# Side-chain replacements in a minibinder for phenylalanine-tRNA ligase

The target sequence comes from the alpha subunit of bacterial phenylalanine-tRNA ligase: MPRGQDLLDEAIALISGAGQNELADRLTAQREKFFFKSLAGVPLANKVKKAGTALSGDGTDGNVEAVEALVSEIEDKADAPGTVLT

The starting design is a 91-residue minibinder: SNSLSGLGAGLSRKIKRKALRLIRKAKRIIRRAYRKQRRFVRKEIKKIRKKAKKKDRKTLKQLENRLLNAINKNANITMDKIDTMIDLVQA

In silico complex, binder last:
Amino acid sequence: MPRGQDLLDEAIALISGAGQNELADRLTAQREKFFFKSLAGVPLANKVKKAGTALSGDGTDGNVEAVEALVSEIEDKADAPGTVLT
Amino acid sequence: SNSLSGLGAGLSRKIKRKALRLIRKAKRIIRRAYRKQRRFVRKEIKKIRKKAKKKDRKTLKQLENRLLNAINKNANITMDKIDTMIDLVQA
């Protein structure tokens, strides 16, 4: 799948192939900071759905504590660079 | 006419332009992914809120807002990194 990350890597490869190795290294440094942490390592949508399913069972009232724990985890990681996926 | 751009500088500028096109396209794709994630979160938390007890619905709306804010904060950091890449290539 040609994701946005793949296009960034293609741009870096183009610059490196043209002999601009210092620039390519600086771009790579930005790109690596950018992708080391997705939100919780699992797509956010799956975490929200799993918390609701695991705690409510048959779709009873959602467990507010489980949703709050998920939100707090994501808030703690929001300052890290990364792609938030669906 | 003038052909000064056709040699070494032209090669660098041509490659710079191609790289910028790729990075800007990546930025649009990633920004759209963040928008889709926000919409999905709104839908999923609304489902949980509709099934929740009335006493919890306000709290779940507040949690929805906190989550959307965290996603927006993360999106802004990501966009800033991509903008830095653009600036480095343009420099």

The site is mostly helical. The binder's first helix runs along target residues Gly4 to Ala18 and continues toward Leu44 and Val48. Its second helix follows target residues Val64 to Asp79, then reaches Phe34, Gln30 and Leu27.

Every structure and binding outcome here is predicted, and none has been measured. Each mutant is built on the current lead, the best design up to that point.

## I45F

Problem: Binder Ile45, in the first helix, only grazes target Val48. Is I45F predicted to enhance binding?

Solution: Yes, it enhances predicted binding and becomes the current lead. Phe45 rests against target Val48 and Val67, suggesting that the larger ring spans a hydrophobic gap that isoleucine leaves open.

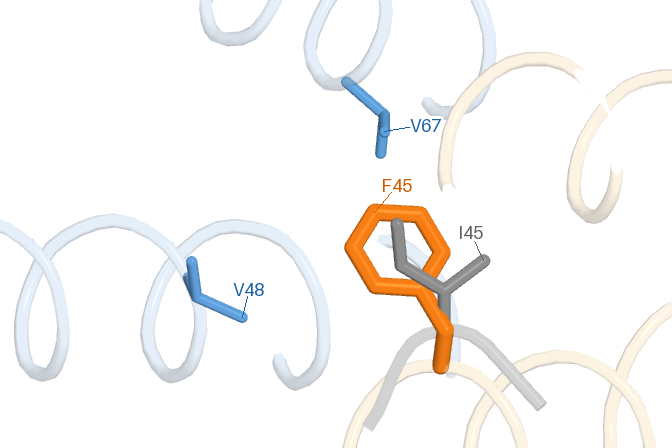
I45F beside target Val48 and Val67, with the old side chain gray, the new one orange and target residues blue. Each close-up shows one of several predicted models, with close polar atoms joined by dashes; a bond that most other predictions lack is treated as absent in the text.

## I77V

Problem: Binder Ile77, in the second helix, brushes target Ala78 and Asp79. Where does I77V land relative to the current lead?

Solution: On par in the prediction, so Ile77 stays. Valine meets target Asp79 and Pro81, but trimming a methyl group from a loosely engaged side chain seems to matter little.

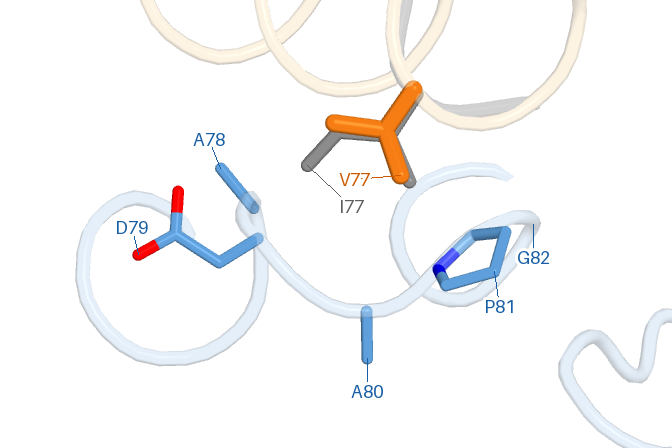
I77V near target Ala78, Asp79 and Pro81.

## Q37T

Problem: Binder Gln37, in the first helix, lies against target Leu44. Is Q37T expected to raise or lower affinity?

Solution: It is expected to do neither, and the lead is unchanged. The shorter threonine hardly reaches target Ala40 and Leu44, so glutamine's packing may contribute little in this design.

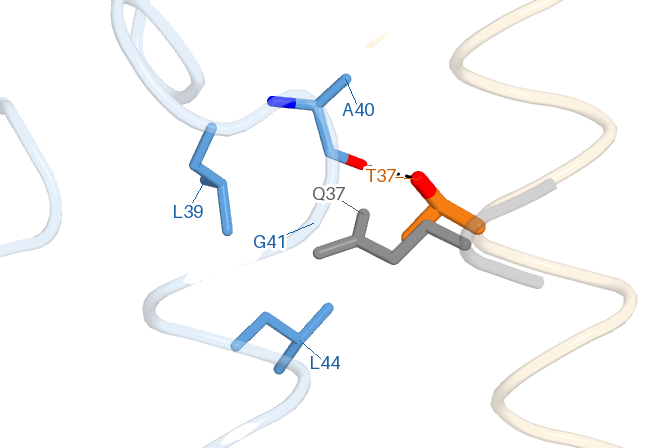
Q37T near target Ala40 and Leu44.

## T59R and K81I

Problem: In the second helix, binder Thr59 skims target Val64, and binder Lys81 leans on target Phe34. Are T59R and K81I together predicted to enhance binding?

Solution: Yes, predicted binding improves, and both replacements carry forward. Arg59 contacts target Val64 and forms a salt bridge with Glu68. Ile81 nestles among target Gln30, Lys33, Phe34 and Pro81. The charge pairing, the broader nonpolar packing or both could explain the gain.

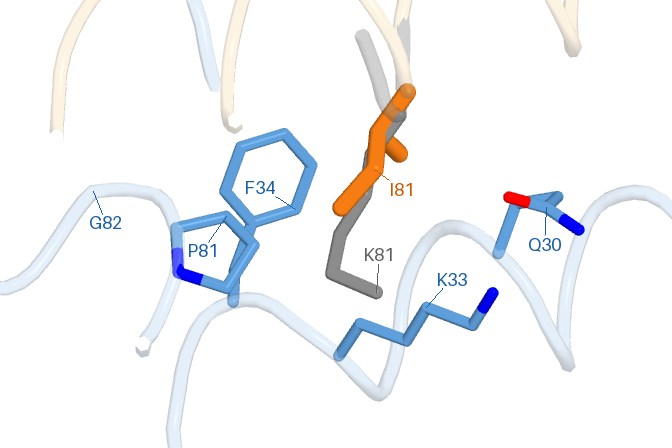
K81I among target Gln30, Lys33, Phe34 and Pro81.

## R59H and M85R

Problem: Binder Arg59 pairs with target Glu68, while binder Met85, late in the second helix, sits among target Leu8, Ile12, Leu27 and Gln30. Where does the mutant with R59H and M85R land?

Solution: Far below the current lead in the prediction, so it is dropped. His59 still touches target Val64 but lacks the salt bridge. Arg85 hydrogen-bonds to the backbone of target Gln30 yet loses Leu8 and Ile12. Putting a charge in that hydrophobic patch is probably costly, though the effects cannot be separated.

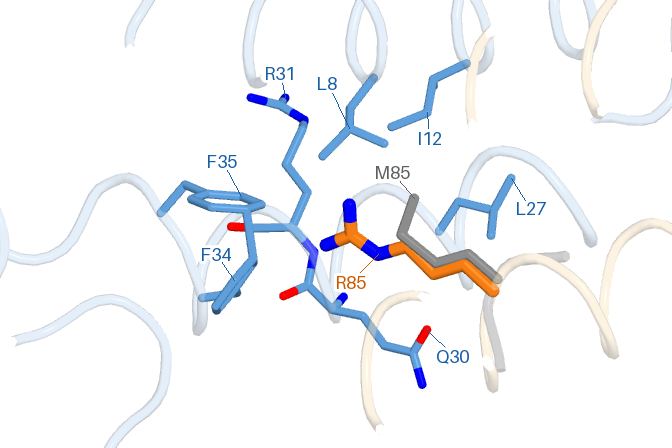
M85R among target Leu8, Ile12, Leu27, Gln30 and Arg31.

## A19M and I29H

Problem: In the first helix, binder Ala19 touches target Ala11 and Ile15, and binder Ile29 covers target Gly4. Are A19M and I29H expected to raise or lower affinity?

Solution: They are expected to lower it, and neither is kept. Met19 trades target Ala11 for Leu14, and His29 shifts from target Gly4 to Arg3. Extra bulk or polarity may disturb the close fit between these helices.

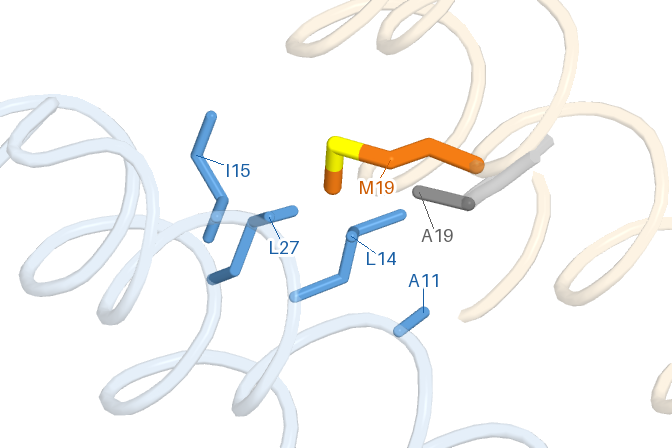
A19M beside target Ala11, Leu14 and Ile15.

## K55I

Problem: Binder Lys55, early in the second helix, forms a salt bridge with target Asp61. Is K55I predicted to enhance binding?

Solution: No, predicted binding is essentially unaltered, and Lys55 stays. Isoleucine makes no lasting contact with the target. The lost bridge is apparently worth little, as is common for charge pairs exposed to water.

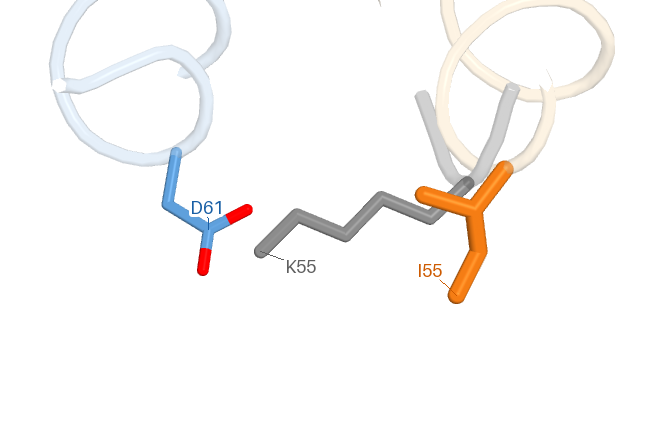
K55I near target Asp61.

## I48F

Problem: Binder Ile48, late in the first helix, contacts target Gly52 and Leu55. Where does I48F land relative to the current lead?

Solution: Above it in the prediction, making this the new lead. Phe48 keeps those neighbors and adds target Val48 and Val67, while binder Lys51 gains a hydrogen bond to the backbone of target Gly52. Glycine has no side chain, which probably leaves room for the ring.

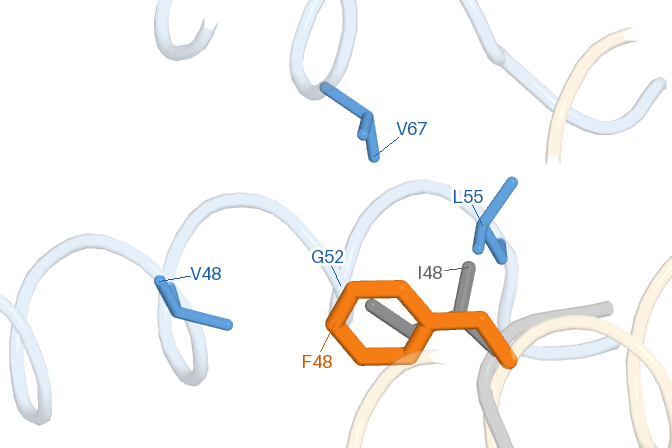
I48F among target Val48, Gly52, Leu55 and Val67.

## F48N

Problem: Binder Phe48 now spans target Val48, Gly52, Leu55 and Val67. Is F48N expected to raise or lower affinity?

Solution: It is expected to lower it, so Phe48 stays. Of those partners, the smaller, polar asparagine retains only Leu55. With phenylalanine also ahead of isoleucine, this position appears to reward a large hydrophobic surface.

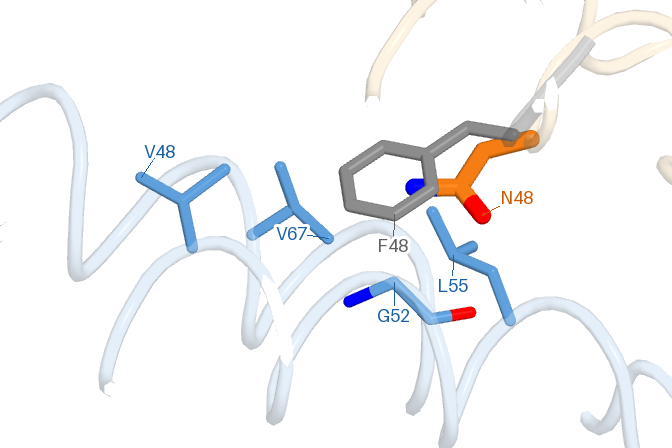
F48N among target Val48, Gly52, Leu55 and Val67.

## I15F and F40D

Problem: In the first helix, binder Ile15 meets target Leu14 and Ala18, and binder Phe40 lies across target Ala45, Val48 and Lys49. Are I15F and F40D together predicted to enhance binding?

Solution: Yes, the pair enhances predicted binding and joins the lead. Phe15 keeps the same partners, while Asp40 scarcely reaches target Ala45. Binder Val41 now packs against target Leu44 and Ala45, and binder Gln37 hydrogen-bonds to the backbone of target Val42. The helix may settle more favorably, but neither replacement can be credited alone.

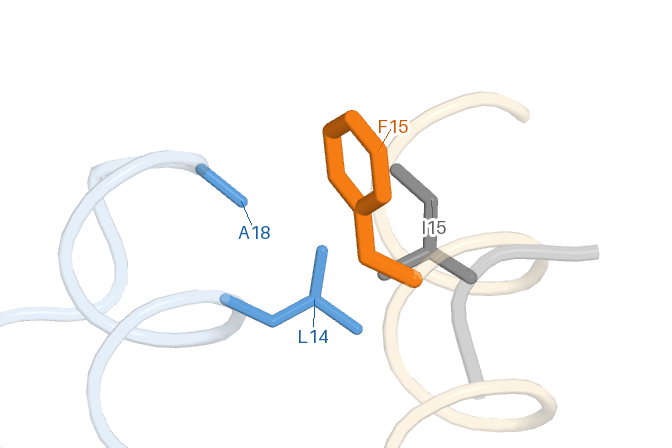
I15F beside target Leu14 and Ala18.

## K18Q and I30M

Problem: In the first helix, binder Lys18 touches target Leu14, and binder Ile30 bridges target Gly4 and Phe34. Where does the mutant with K18Q and I30M land?

Solution: Below the current lead in the prediction, so it is set aside. Gln18 keeps target Leu14, but Met30 loses target Phe34. Binder Ile77 and Thr78 also lose target Lys37 and Ser38, respectively, hinting at a disturbance that spreads to the second helix.

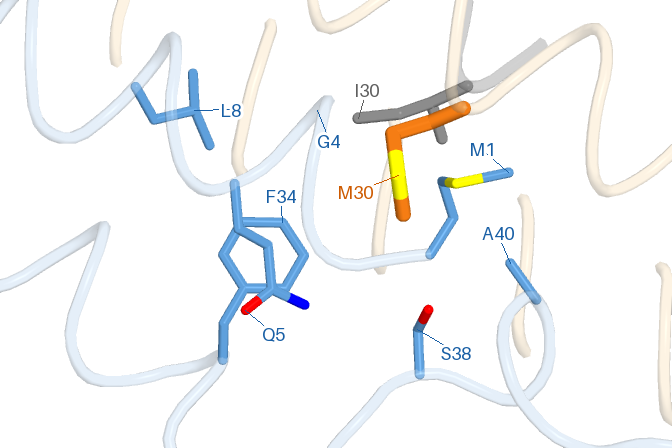
I30M near target Gly4, Phe34 and Ser38.

## T84V

Problem: Binder Thr84, in the second helix, rests on target Gln30. Is T84V expected to raise or lower affinity?

Solution: Neither is expected, and Thr84 remains. The similarly shaped valine keeps the same contact, suggesting that threonine's hydroxyl is dispensable.

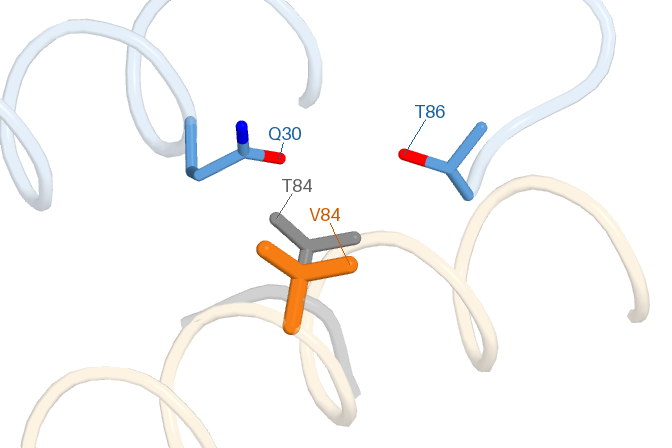
T84V beside target Gln30 and Thr86.

## I81V

Problem: Binder Ile81 fits against target Gln30, Lys33 and Phe34. Is I81V predicted to enhance binding?

Solution: No, it reduces predicted binding, so Ile81 stays. Valine holds only target Gln30, and neighboring binder residues lose contacts with target Lys37 and Ser38. Isoleucine's extra carbon seems to supply useful reach, consistent with K81I contributing to the earlier gain.

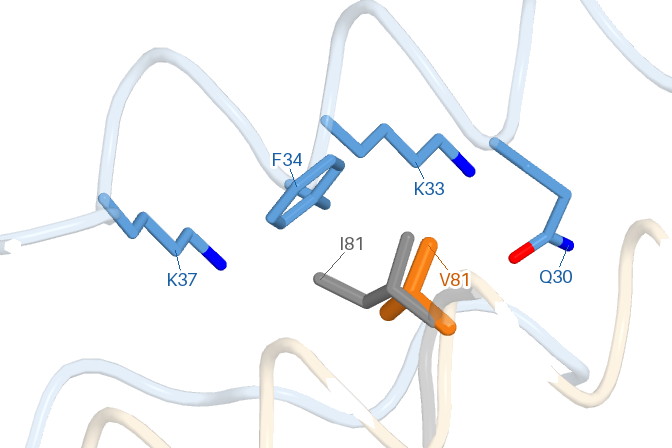
I81V among target Gln30, Lys33, Phe34 and Lys37.

## A33P and E44K

Problem: In the first helix, binder Ala33 grazes target Ala40, and binder Glu44 lies along target Ala45, Val48 and Lys49. Where does the mutant with A33P and E44K land?

Solution: Far below the current lead in the prediction, and it is discarded. Pro33 still grazes target Ala40, while Lys44 keeps only target Val48. Proline may distort the helix, and lysine may be repelled by target Lys49. Either could account for the drop.

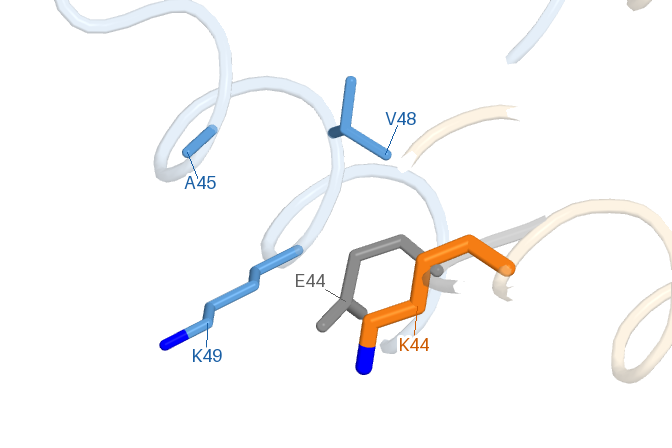
E44K beside target Ala45, Val48 and Lys49.

## Q37I and L88F

Problem: Binder Gln37 now hydrogen-bonds to the target backbone at Leu39 and Val42 and touches Leu44. Binder Leu88, near the chain's end, contacts target Arg26 and Leu27. Are Q37I and L88F expected to raise or lower affinity?

Solution: They are expected to lower it, and the lead stands. Ile37 meets target Leu44, Val84 and Leu85, and Phe88 adds target Gln30. The extra packing may not repay the lost hydrogen bonds. However, threonine is tolerated at binder position 37 in an earlier lead, so the bulkier Phe88 could also be responsible.

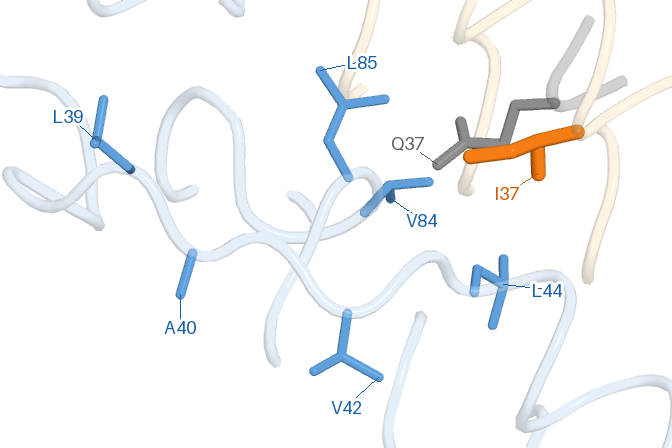
Q37I among target Leu39, Val42, Leu44, Val84 and Leu85.

## L22V and T84L

Problem: Binder Leu22, in the first helix, covers target Glu10 and Ala11, while binder Thr84 touches target Gln30. Are L22V and T84L together predicted to enhance binding?

Solution: No, predicted binding falls sharply, and neither is kept. Both positions retain their partners, and Val22 adds target Leu7, so local contacts do not explain the fall. Binder Ile30 and Tyr34 lose contacts elsewhere, perhaps reflecting a shifted fit or valine's weaker preference for helices.

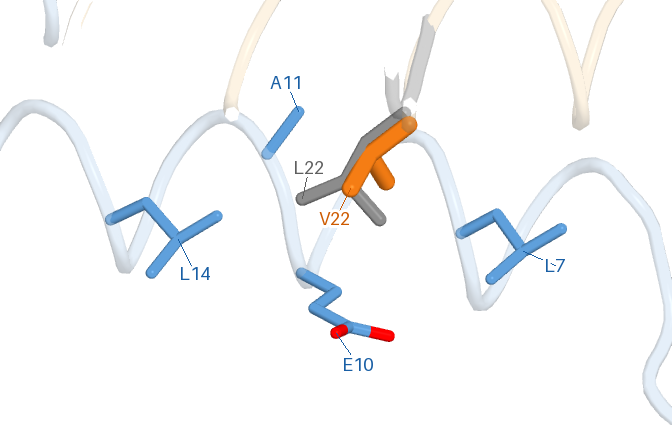
L22V beside target Leu7, Glu10 and Ala11.

## A26V and T78Y

Problem: Binder Ala26, in the first helix, tucks against target Gly4, Leu7 and Leu8. Binder Thr78, in the second, touches target Phe34 and hydrogen-bonds to Ser38. Where does the mutant with A26V and T78Y land?

Solution: Below the current lead in the prediction, so it is not adopted. Val26 keeps its neighbors, while Tyr78 gives up target Ser38, reaches Phe35 and Phe36, and makes new backbone hydrogen bonds. Binder Ile29 and Ile30 lose target Gly4, suggesting that added bulk pushes the surfaces apart.

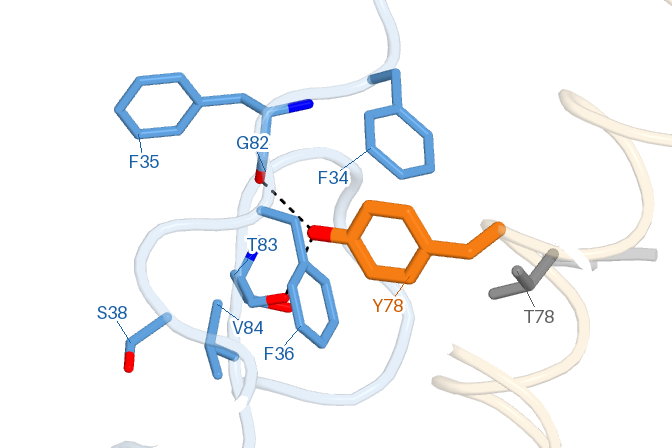
T78Y among target Phe34, Phe35, Phe36, Ser38 and Thr83.

## The final design

The best design overall carries I15F, F40D, I45F, I48F, T59R and K81I. It ranks far above the start, with a confidently predicted interface.

Its sequence is: SNSLSGLGAGLSRKFKRKALRLIRKAKRIIRRAYRKQRRDVRKEFKKFRKKAKKKDRKRLKQLENRLLNAINKNANITMDIIDTMIDLVQA

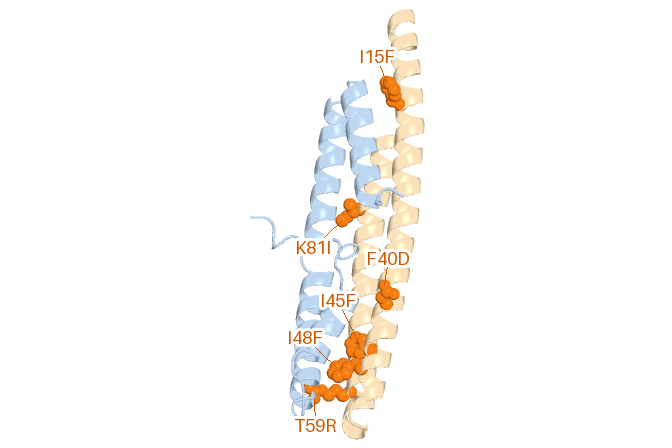
The final complex, with the target pale blue, the binder pale orange and side chains that differ from the start as orange spheres.

## What this target wants from a binder

The predictions favor aromatic side chains at binder positions 45 and 48, facing the patch around target Val48, Gly52 and Val67. They also favor isoleucine over valine at binder position 81, beside target Phe34. Single replacements support each of these preferences.

Paired replacements give less certain guidance. They favor a hydrophobic binder Met85 near target Leu8 and Ile12, binder Arg59 opposite target Glu68, and binder Glu44 beside target Lys49. Binder Phe15 and Asp40 are favored as a pair. The best model also keeps the binder's small Ala19 and Ala26, nonpolar Leu22 and Ile30, and hydrogen-bonding Gln37, Asn74 and Thr78.

The binder tolerates K55I, I77V and T84V without predicted gain. The predictions argue against a small polar residue at binder position 48 and, more tentatively, against positive charge at 44 or 85, proline within the first helix, and extra bulk where alanine already fits closely.